Mutating a minibinder against a TetR family C-terminal domain

A phenylalanine near the target's N-terminus offers a broad aromatic ring for a binder to pack against. It sits at one end of a largely nonpolar helical surface bordered by charged side chains. The target is a TetR family transcriptional regulator C-terminal domain-containing protein from Actinomycetes, and the binder has 93 residues.

Target sequence: MVTRQRRFYLDAVRLYWEVYERHLKTALDTAPLLPALREILTHPARLDELISDVGVPQGCLVGNTTAELVPQDVEATEVVTRSYRRFTEIITDALRRAQAAGEVTANSSPEAQAQLLLYIVQGLSLVSRAGLDQSAALAAIDTAVDGLRA

Starting binder: DDDDDDDDEDAKELLEVLEEKIGIVESGSTIEEFLEPLREVREIAQKNGFDDKFISVVLDIFILLYDIKDDDEPYREPDVEEIRRIIREFAGL

The two are predicted to dock like this:
Amino acid sequence: MVTRQRRFYLDAVRLYWEVYERHLKTALDTAPLLPALREILTHPARLDELISDVGVPQGCLVGNTTAELVPQDVEATEVVTRSYRRFTEIITDALRRAQAAGEVTANSSPEAQAQLLLYIVQGLSLVSRAGLDQSAALAAIDTAVDGLRA
Amino acid sequence: DDDDDDDDEDAKELLEVLEEKIGIVESGSTIEEFLEPLREVREIAQKNGFDDKFISVVLDIFILLYDIKDDDEPYREPDVEEIRRIIREFAGL
């Protein structure tokens, strides 16, 4: 991976994240927040099952890059670290707005909840590579999002 | 002359297929209409000896673009052009 293929791979991961980040910000700039948040968080699990016969590896491109190239590939490490930070920042800001509006509980930190959602999404994405039941994954996301309600 | 440029010809062939299939993905309205072009891209890439990671990344980008498009809007042109640029750089164009 020191070749033309490595350069292409990392450029593609950066593009993937830039597109996803814009979509995430737009989708979560809404009220009520929680239905939009649930939709965003469940999309990968739904798409992974639908596209499984195409031969695309299940999981998250950023998560898979982490598992394969981090920490030994410095550039890949910078890409995924930035992606995780931006994910939690966007979710934190959305949760703060929804908390101020009375939709999201005041009983827990938006920052901590955003971190928890990151870990849940990355964990479910990783485990889905072993063939995790879609309905169980969706139920786990529902449980996490329902726990945010005021 | 193209005597030792077989790898470049394979990359150009894949680029031509990807450019054609981007148009189909852009116009597709169902997941099934979307999946058929992706299977073809995978088959051509495998036939030409591309690494599985390369194939997976290309397919992941198209899947993401499908997932985020609005029902009545085409893909955003800057995103599509960036995909083409990355592929052309890989192909040495």

Every structure and binding effect here comes from a computer model, with nothing measured. Binder helix 3 runs along the site, flanked by helices 2 and 4. All mutations are in the binder, and each mutant is built from and compared with the incumbent, the best design up to that point.

Mutant 1. Ser56→Leu/Phe90→Lys replaces a helix 3 serine lying against target Pro57 and a helix 4 ring packed on target Arg4, Gln5 and Phe8. The pair is predicted to destabilize the complex, so the starting design stays. The model cannot place this binder reliably. Lysine may be a poor neighbor for the target's arginine and aromatic ring, though the leucine could also be responsible.

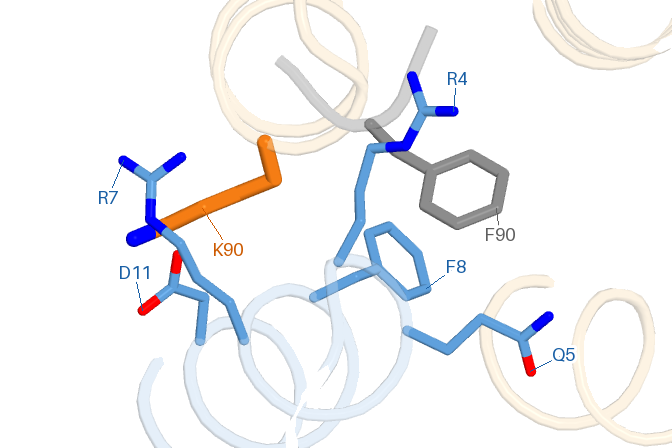
Phe90→Lys, overlaid on the earlier pose near target Arg4, Gln5 and Phe8, with the old side chain gray, the new one orange and target residues blue. Throughout, dashed lines are the polar contacts of just the one model drawn; the text counts only contacts that most of the models share.

Mutant 2. In Lys53→Met/Leu59→Trp/Ile86→Lys, the original lysine forms a salt bridge with target Glu68, the leucine touches target Val56, and the isoleucine covers target Phe8, Asp11 and Leu15. The prediction is a less stable complex, with no trustworthy binding geometry. Removing a charge pair, adding bulk and putting a charge on a greasy patch are all plausible costs.

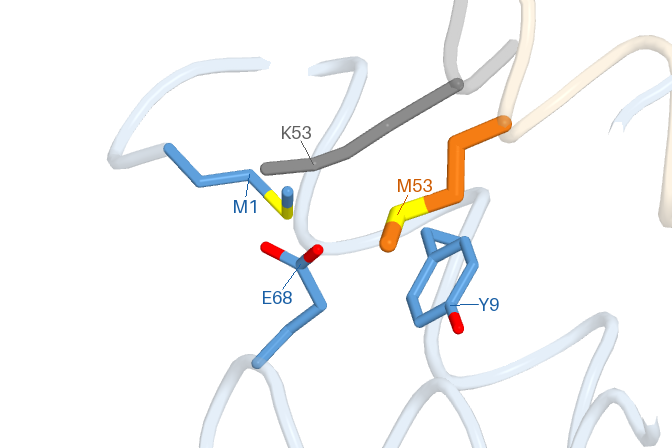
Lys53→Met beside target Tyr9 and Glu68.

Mutant 3. Leu35→Met/Asp60→Leu alters a helix 2 contact with target Ile51 and Val54 and a helix 3 contact with target Tyr16. Predicted stability is essentially unchanged, and the incumbent stays. Met35 touches target Leu50 and Val54, while Leu60 keeps Tyr16 and adds target Ile51, Val56 and Leu61. The contacts do not explain why this extra nonpolar packing brings no gain.

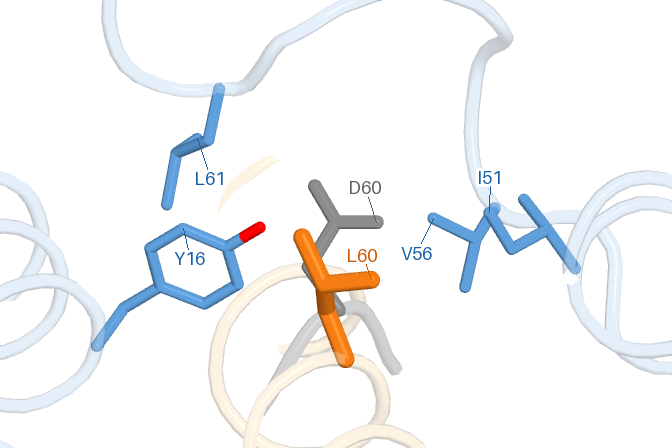
Asp60→Leu among target Tyr16, Ile51, Val56 and Leu61.

Mutant 4. Ile68→His/Asp79→Glu changes a helix 3 residue resting on target Val19 and His23, and a helix 4 acid that touches Val19 and pairs with target Arg22. This is predicted to stabilize the complex and becomes the incumbent. His68 retains His23, and Glu79 keeps both of the aspartate's partners. Binder Glu73 gains a backbone hydrogen bond with target Arg22, and binder Arg85 a salt bridge with target Asp11. The benefit may come from a small resettling of the interface.

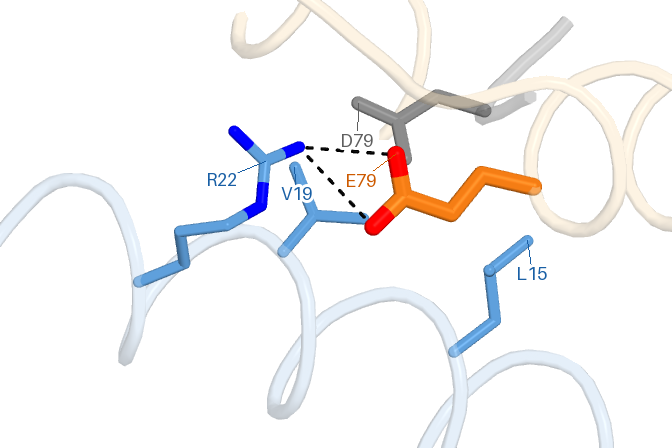
Asp79→Glu with target Leu15, Val19 and Arg22.

Mutant 5. Ile61→Ala/Glu89→Lys shortens a helix 3 side chain packed on target Ala12 and reverses a helix 4 charge that grazes target Arg4. The model predicts strong destabilization and finds no convincing placement. An alanine facing another alanine probably leaves a gap, and the lysine brings positive charge toward the target's arginines.

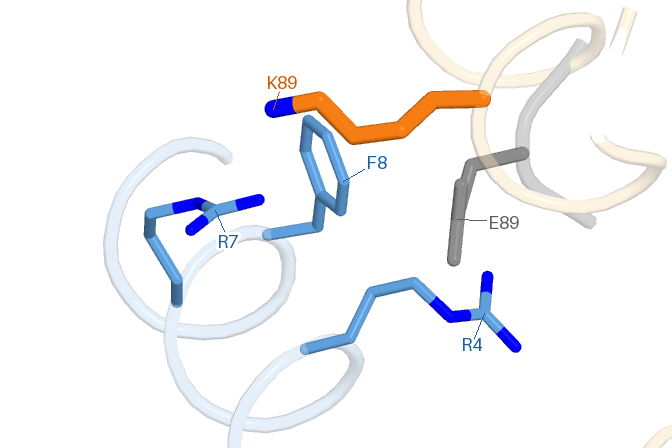
Glu89→Lys, overlaid on the earlier pose near target Arg4, Arg7 and Phe8.

Mutant 6. Glu73→Thr/Ile83→Leu/Ile86→Ala involves the loop residue hydrogen-bonded to target Arg22 and two helix 4 isoleucines on target Leu15, with Ile86 also reaching target Ala12. Together they are predicted to destabilize the complex, and the docking is uncertain. Lost nonpolar bulk at binder position 86 is a reasonable suspect, but it is not tested alone.

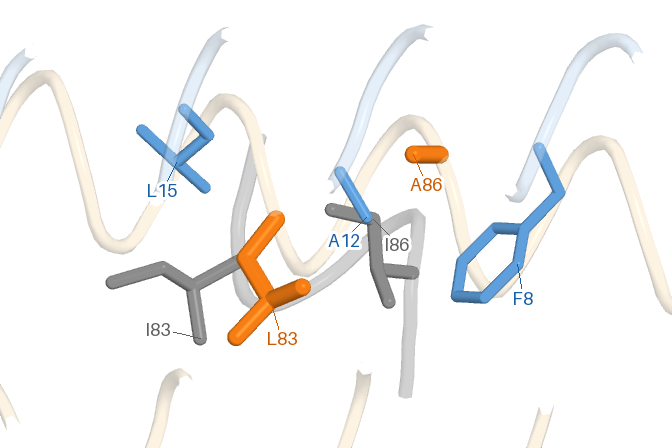
Ile83→Leu and Ile86→Ala facing target Phe8, Ala12 and Leu15.

Mutant 7. Arg42→Lys/Phe54→Asp/Ile86→Leu spans all three interface helices. Arg42 hydrogen-bonds to the backbone of target Val54 and Gly55, Phe54 lies on target Met1, Gln5 and Tyr9, and Ile86 touches target Ala12 and Leu15. A large stabilization is predicted, and all three mutations carry forward. Lys42 only brushes its old partners, but Asp54 hydrogen-bonds to target Gln5 and touches Phe8, while Leu86 spreads across target Phe8, Asp11, Ala12 and Leu15. Binder Ile63 also picks up target Ile51 and Val56. Leucine's shape and the new polar contact may both help.

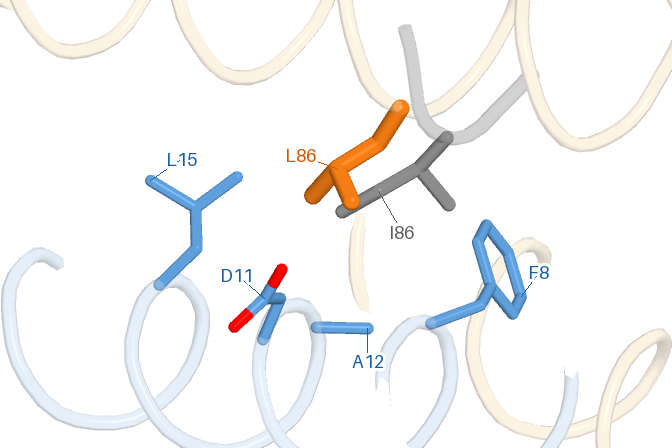
Ile86→Leu against target Phe8, Asp11, Ala12 and Leu15.

Mutant 8. Arg39→Gln/Ser56→Asp/Phe90→Leu replaces a helix 2 arginine paired with target Asp53, the serine on target Pro57 and a ring on target Phe8. The complex is predicted to be more stable, making this the new incumbent. Gln39 hydrogen-bonds to the backbone of target Val54, while Asp56 and Leu90 keep their predecessors' partners. Binder Phe50 now reaches target Arg4 and Phe8. Apparently neither the old salt bridge nor an aromatic ring at binder position 90 is essential.

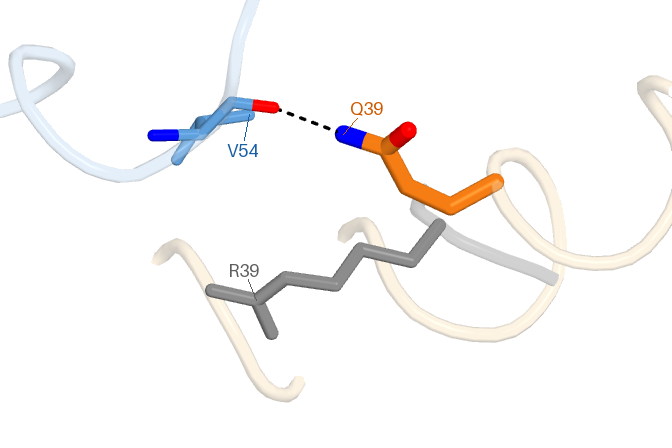
Arg39→Gln near target Val54, with the earlier binder overlaid on the new pose.

Mutant 9. Leu86→Met/Glu89→Asp makes two conservative swaps on helix 4, where both residues touch target Phe8 and the leucine also meets target Ala12. Predicted stability falls sharply, so both are dropped. Met86 keeps those partners and adds target Asp11, but the shorter Asp89 leaves Phe8 and only skims target Arg4. Binder Phe50 loses Arg4 and Phe8 too. Thinner coverage of the ring may contribute, although the contacts hardly account for so large a loss.

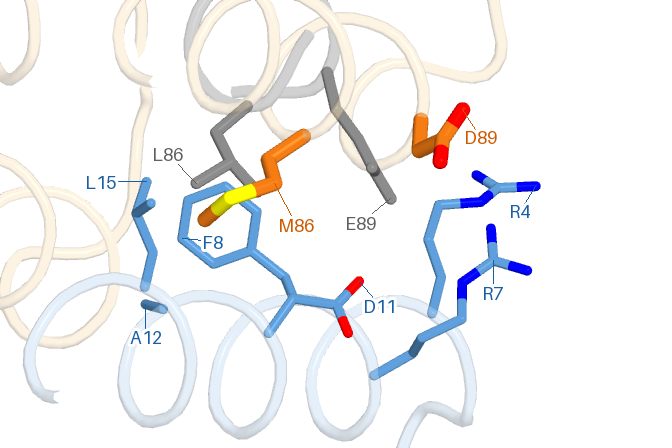
Leu86→Met and Glu89→Asp around target Arg4, Phe8, Asp11 and Ala12.

Mutant 10. Ile61→Met/Glu73→Tyr/Leu86→Phe changes the isoleucine on target Ala12, Leu15 and Tyr16, the loop contact with target Arg22, and the leucine on target Phe8 and Ala12. These are predicted to destabilize the complex greatly, leaving no dependable model of it. Binder positions 61 and 86 converge on the same small alanine, so longer or bulkier side chains may crowd each other.

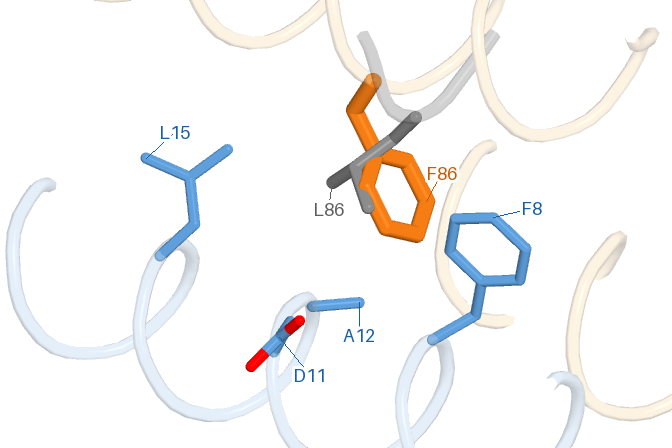
Leu86→Phe beside target Phe8, Asp11, Ala12 and Leu15.

Mutant 11. Asp54→Arg/Glu79→Met/Ile83→Met replaces the acid hydrogen-bonded to target Gln5, the acid paired with target Arg22, and an isoleucine in faint contact with target Leu15. The computed effect is destabilizing. Arg54 still touches Gln5 and Phe8 on the target, but without the hydrogen bond. Met79 lies across target Leu15, Glu18, Val19 and Arg22, and Met83 meets Leu15. The added packing seems not to repay the lost polar interactions.

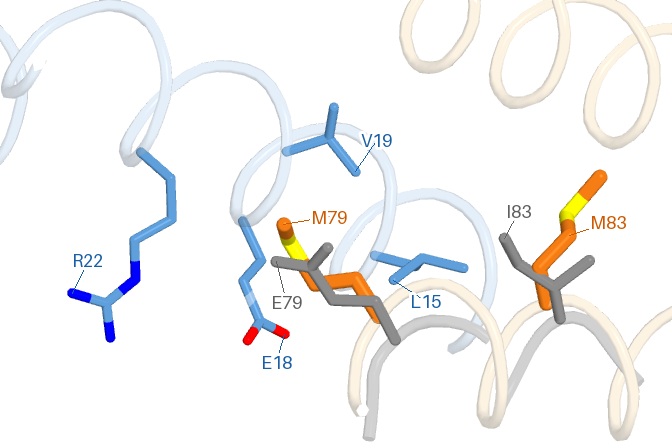
Glu79→Met and Ile83→Met along target Leu15, Glu18, Val19 and Arg22.

Mutant 12. Asp8→Arg/Ile31→Lys combines a helix 1 position that has no lasting target contact with a helix 2 residue on target Leu50. The pair is predicted to stabilize the complex and takes over as incumbent. Lys31 still packs on Leu50 and adds salt bridges to target Glu49 and Asp53, while binder Arg8 stays clear of the interface. Binder Gln39 and Lys42 gain hydrogen bonds to the target backbone. Lysine is the likelier contributor, since its carbon chain can cover a leucine while its tip reaches the acids.

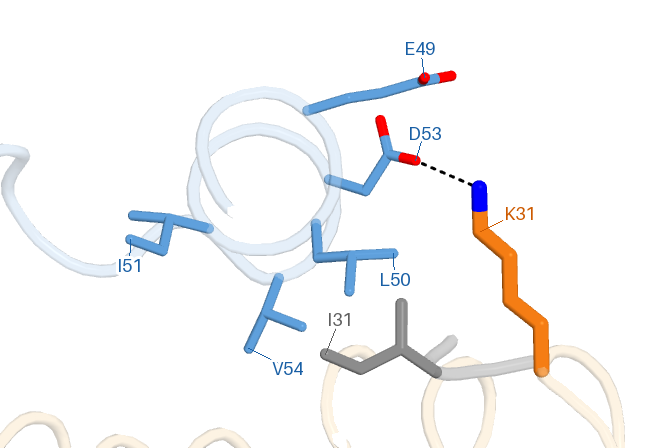
Ile31→Lys next to target Glu49, Leu50 and Asp53.

Mutant 13. Leu38→Met/Leu64→Phe/Leu86→Glu exchanges three leucines: one on target Val54, one amid target Tyr16, Val19 and Tyr20, and one over target Phe8, Asp11, Ala12 and Leu15. Severe destabilization is predicted, with no credible docking. Glutamate would put negative charge on nonpolar surface beside target Asp11, and phenylalanine may be too large to fit by the tyrosines.

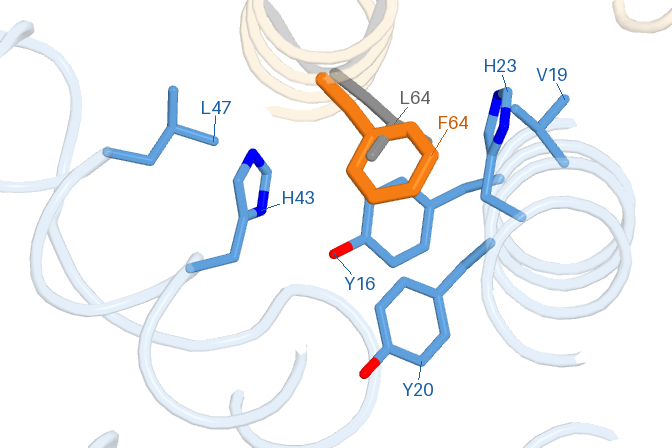
Leu64→Phe near target Tyr16, Val19 and Tyr20.

Mutant 14. Ile61→Val/Tyr75→Ala/Gly92→Gln trims the isoleucine on target Ala12, Leu15 and Tyr16, and changes residues that graze target Arg22 and Arg4, respectively. The model expects a less stable complex. Val61 no longer reaches Ala12, Ala75 makes no consistent contact, and Gln92 gains a backbone hydrogen bond with Arg4. Binder Lys31 also slips off target Leu50. Poorer filling over Ala12 would fit the earlier result with alanine at binder position 61.

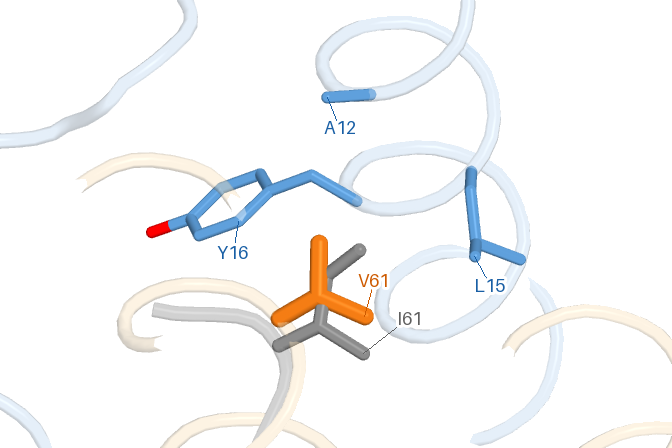
Ile61→Val facing target Ala12, Leu15 and Tyr16.

Mutant 15. Leu35→Val/Leu38→Ala shrinks two helix 2 residues on target Val54, the first of which also touches target Leu50. Predicted stability holds about level, and the incumbent is retained. Val35 shifts to target Asp53, Ala38 still meets Val54, and binder Phe34 comes onto Leu50. This edge appears forgiving, perhaps because neighbors can fill in.

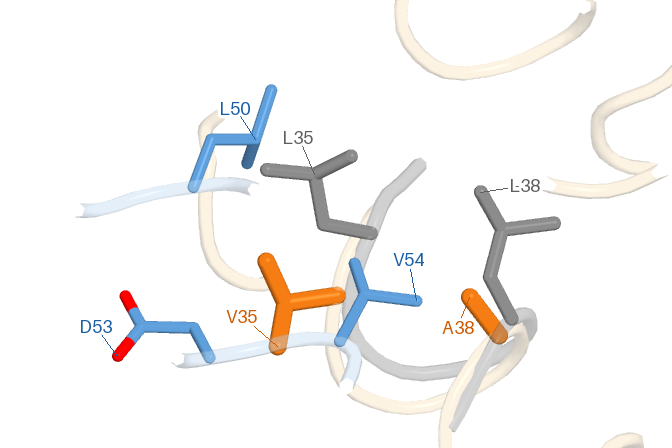
Leu35→Val and Leu38→Ala beside target Leu50, Asp53 and Val54.

Mutant 16. Leu59→Trp/Leu86→Val/Leu93→Phe alters the leucine on target Val54 and Val56, the one spanning target Phe8 to Leu15, and the terminal residue that brushes target Arg4. The set is predicted to destabilize the complex heavily. The binder changes position: Trp59 has no steady partner, Val86 only grazes target Leu15 and Val19, and Phe93 takes over target Phe8, Asp11 and Leu15. Binder Lys31 loses target Leu50 and Asp53. The new ring may compete for the patch that valine covers poorly, or the tryptophan may push helix 3 aside.

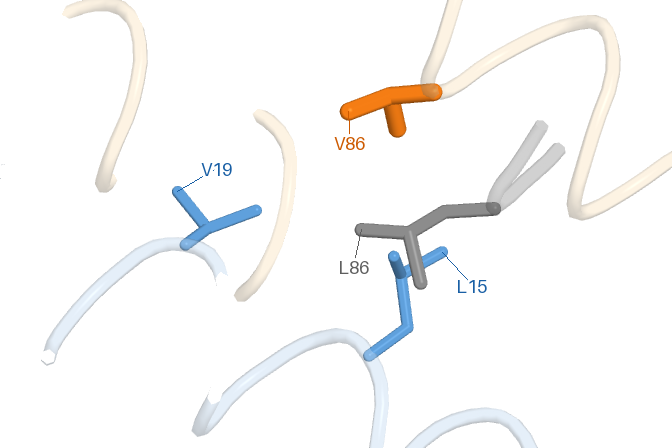
Leu86→Val near target Leu15 and Val19, with the earlier binder overlaid on the new pose.

Mutant 17. Val57→Thr/Leu65→Ile changes a helix 3 valine nestled among target Tyr9, Ala12 and Leu61, and a leucine in slight contact with target Val19. Destabilization is predicted, and the incumbent stays. Thr57 keeps Tyr9 and Leu61 but loses Ala12, while Ile65 remains marginal. Swapping a methyl for a hydroxyl in a nonpolar pocket is the more likely cost.

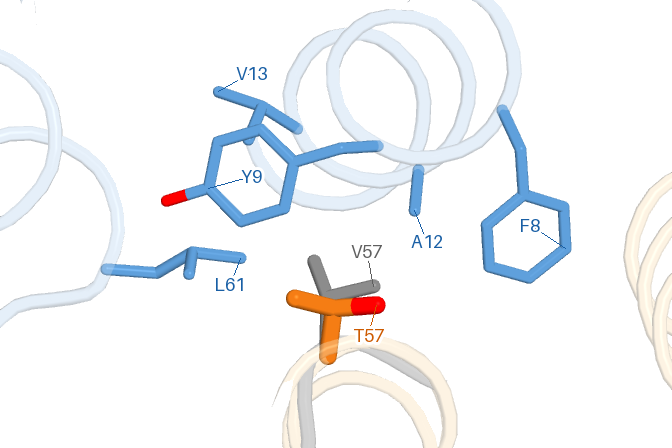
Val57→Thr among target Tyr9, Ala12 and Leu61.

The best design overall is mutant 12, which includes the mutations from mutants 4, 7 and 8. Its interface is modelled with confidence and is predicted to be far more stable than the starting one.

Final binder: DDDDDDDREDAKELLEVLEEKIGIVESGSTKEEFLEPLQEVKEIAQKNGFDDKDIDVVLDIFILLYDHKDDDEPYREPEVEEIRRLIRELAGL

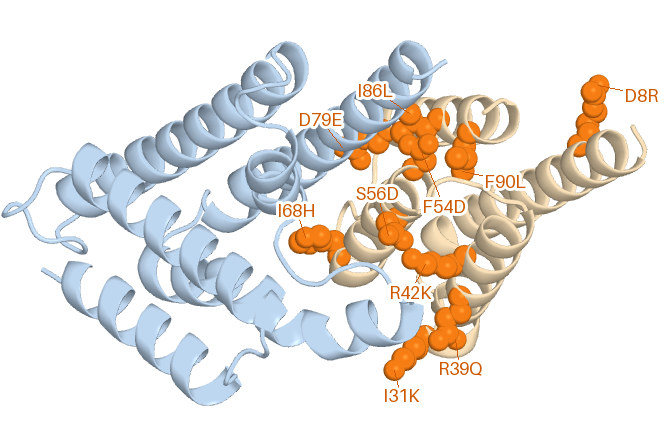
The final complex, with the target pale blue, the binder pale orange and side chains that differ from the start as orange spheres.

So what does this target want? Because the mutations come in groups, preferences at single positions are inferences. The predictions favor medium-sized aliphatic side chains along the target helix from Phe8 to Tyr20: binder Val57, Ile61 and Leu86 around target Ala12, Leu64 by the tyrosines, and Leu90 on Phe8. Shape seems to matter most at binder positions 61 and 86, where every mutant that replaces Ile61 or Leu86 fares worse. Binder Leu59 and Ile63 cover the neighboring patch around target Ile51, Val54 and Val56.

At the rim, the predictions favor polar partners: binder Lys31 for target Glu49 and Asp53, Glu79 for target Arg22, Lys53 for target Glu68, Asp54 near target Gln5, and His68 against target His23. Binder Gln39 and Lys42 supply hydrogen bonds to the target backbone, while positions 35, 38 and 60 appear to allow some latitude.

The changes to avoid, going by these predictions, are charge or altered size at binder position 86, a hydroxyl at 57, large rings at 59 or 64, lysine at 89 or 90, and trading the rim's salt bridges for extra nonpolar contact.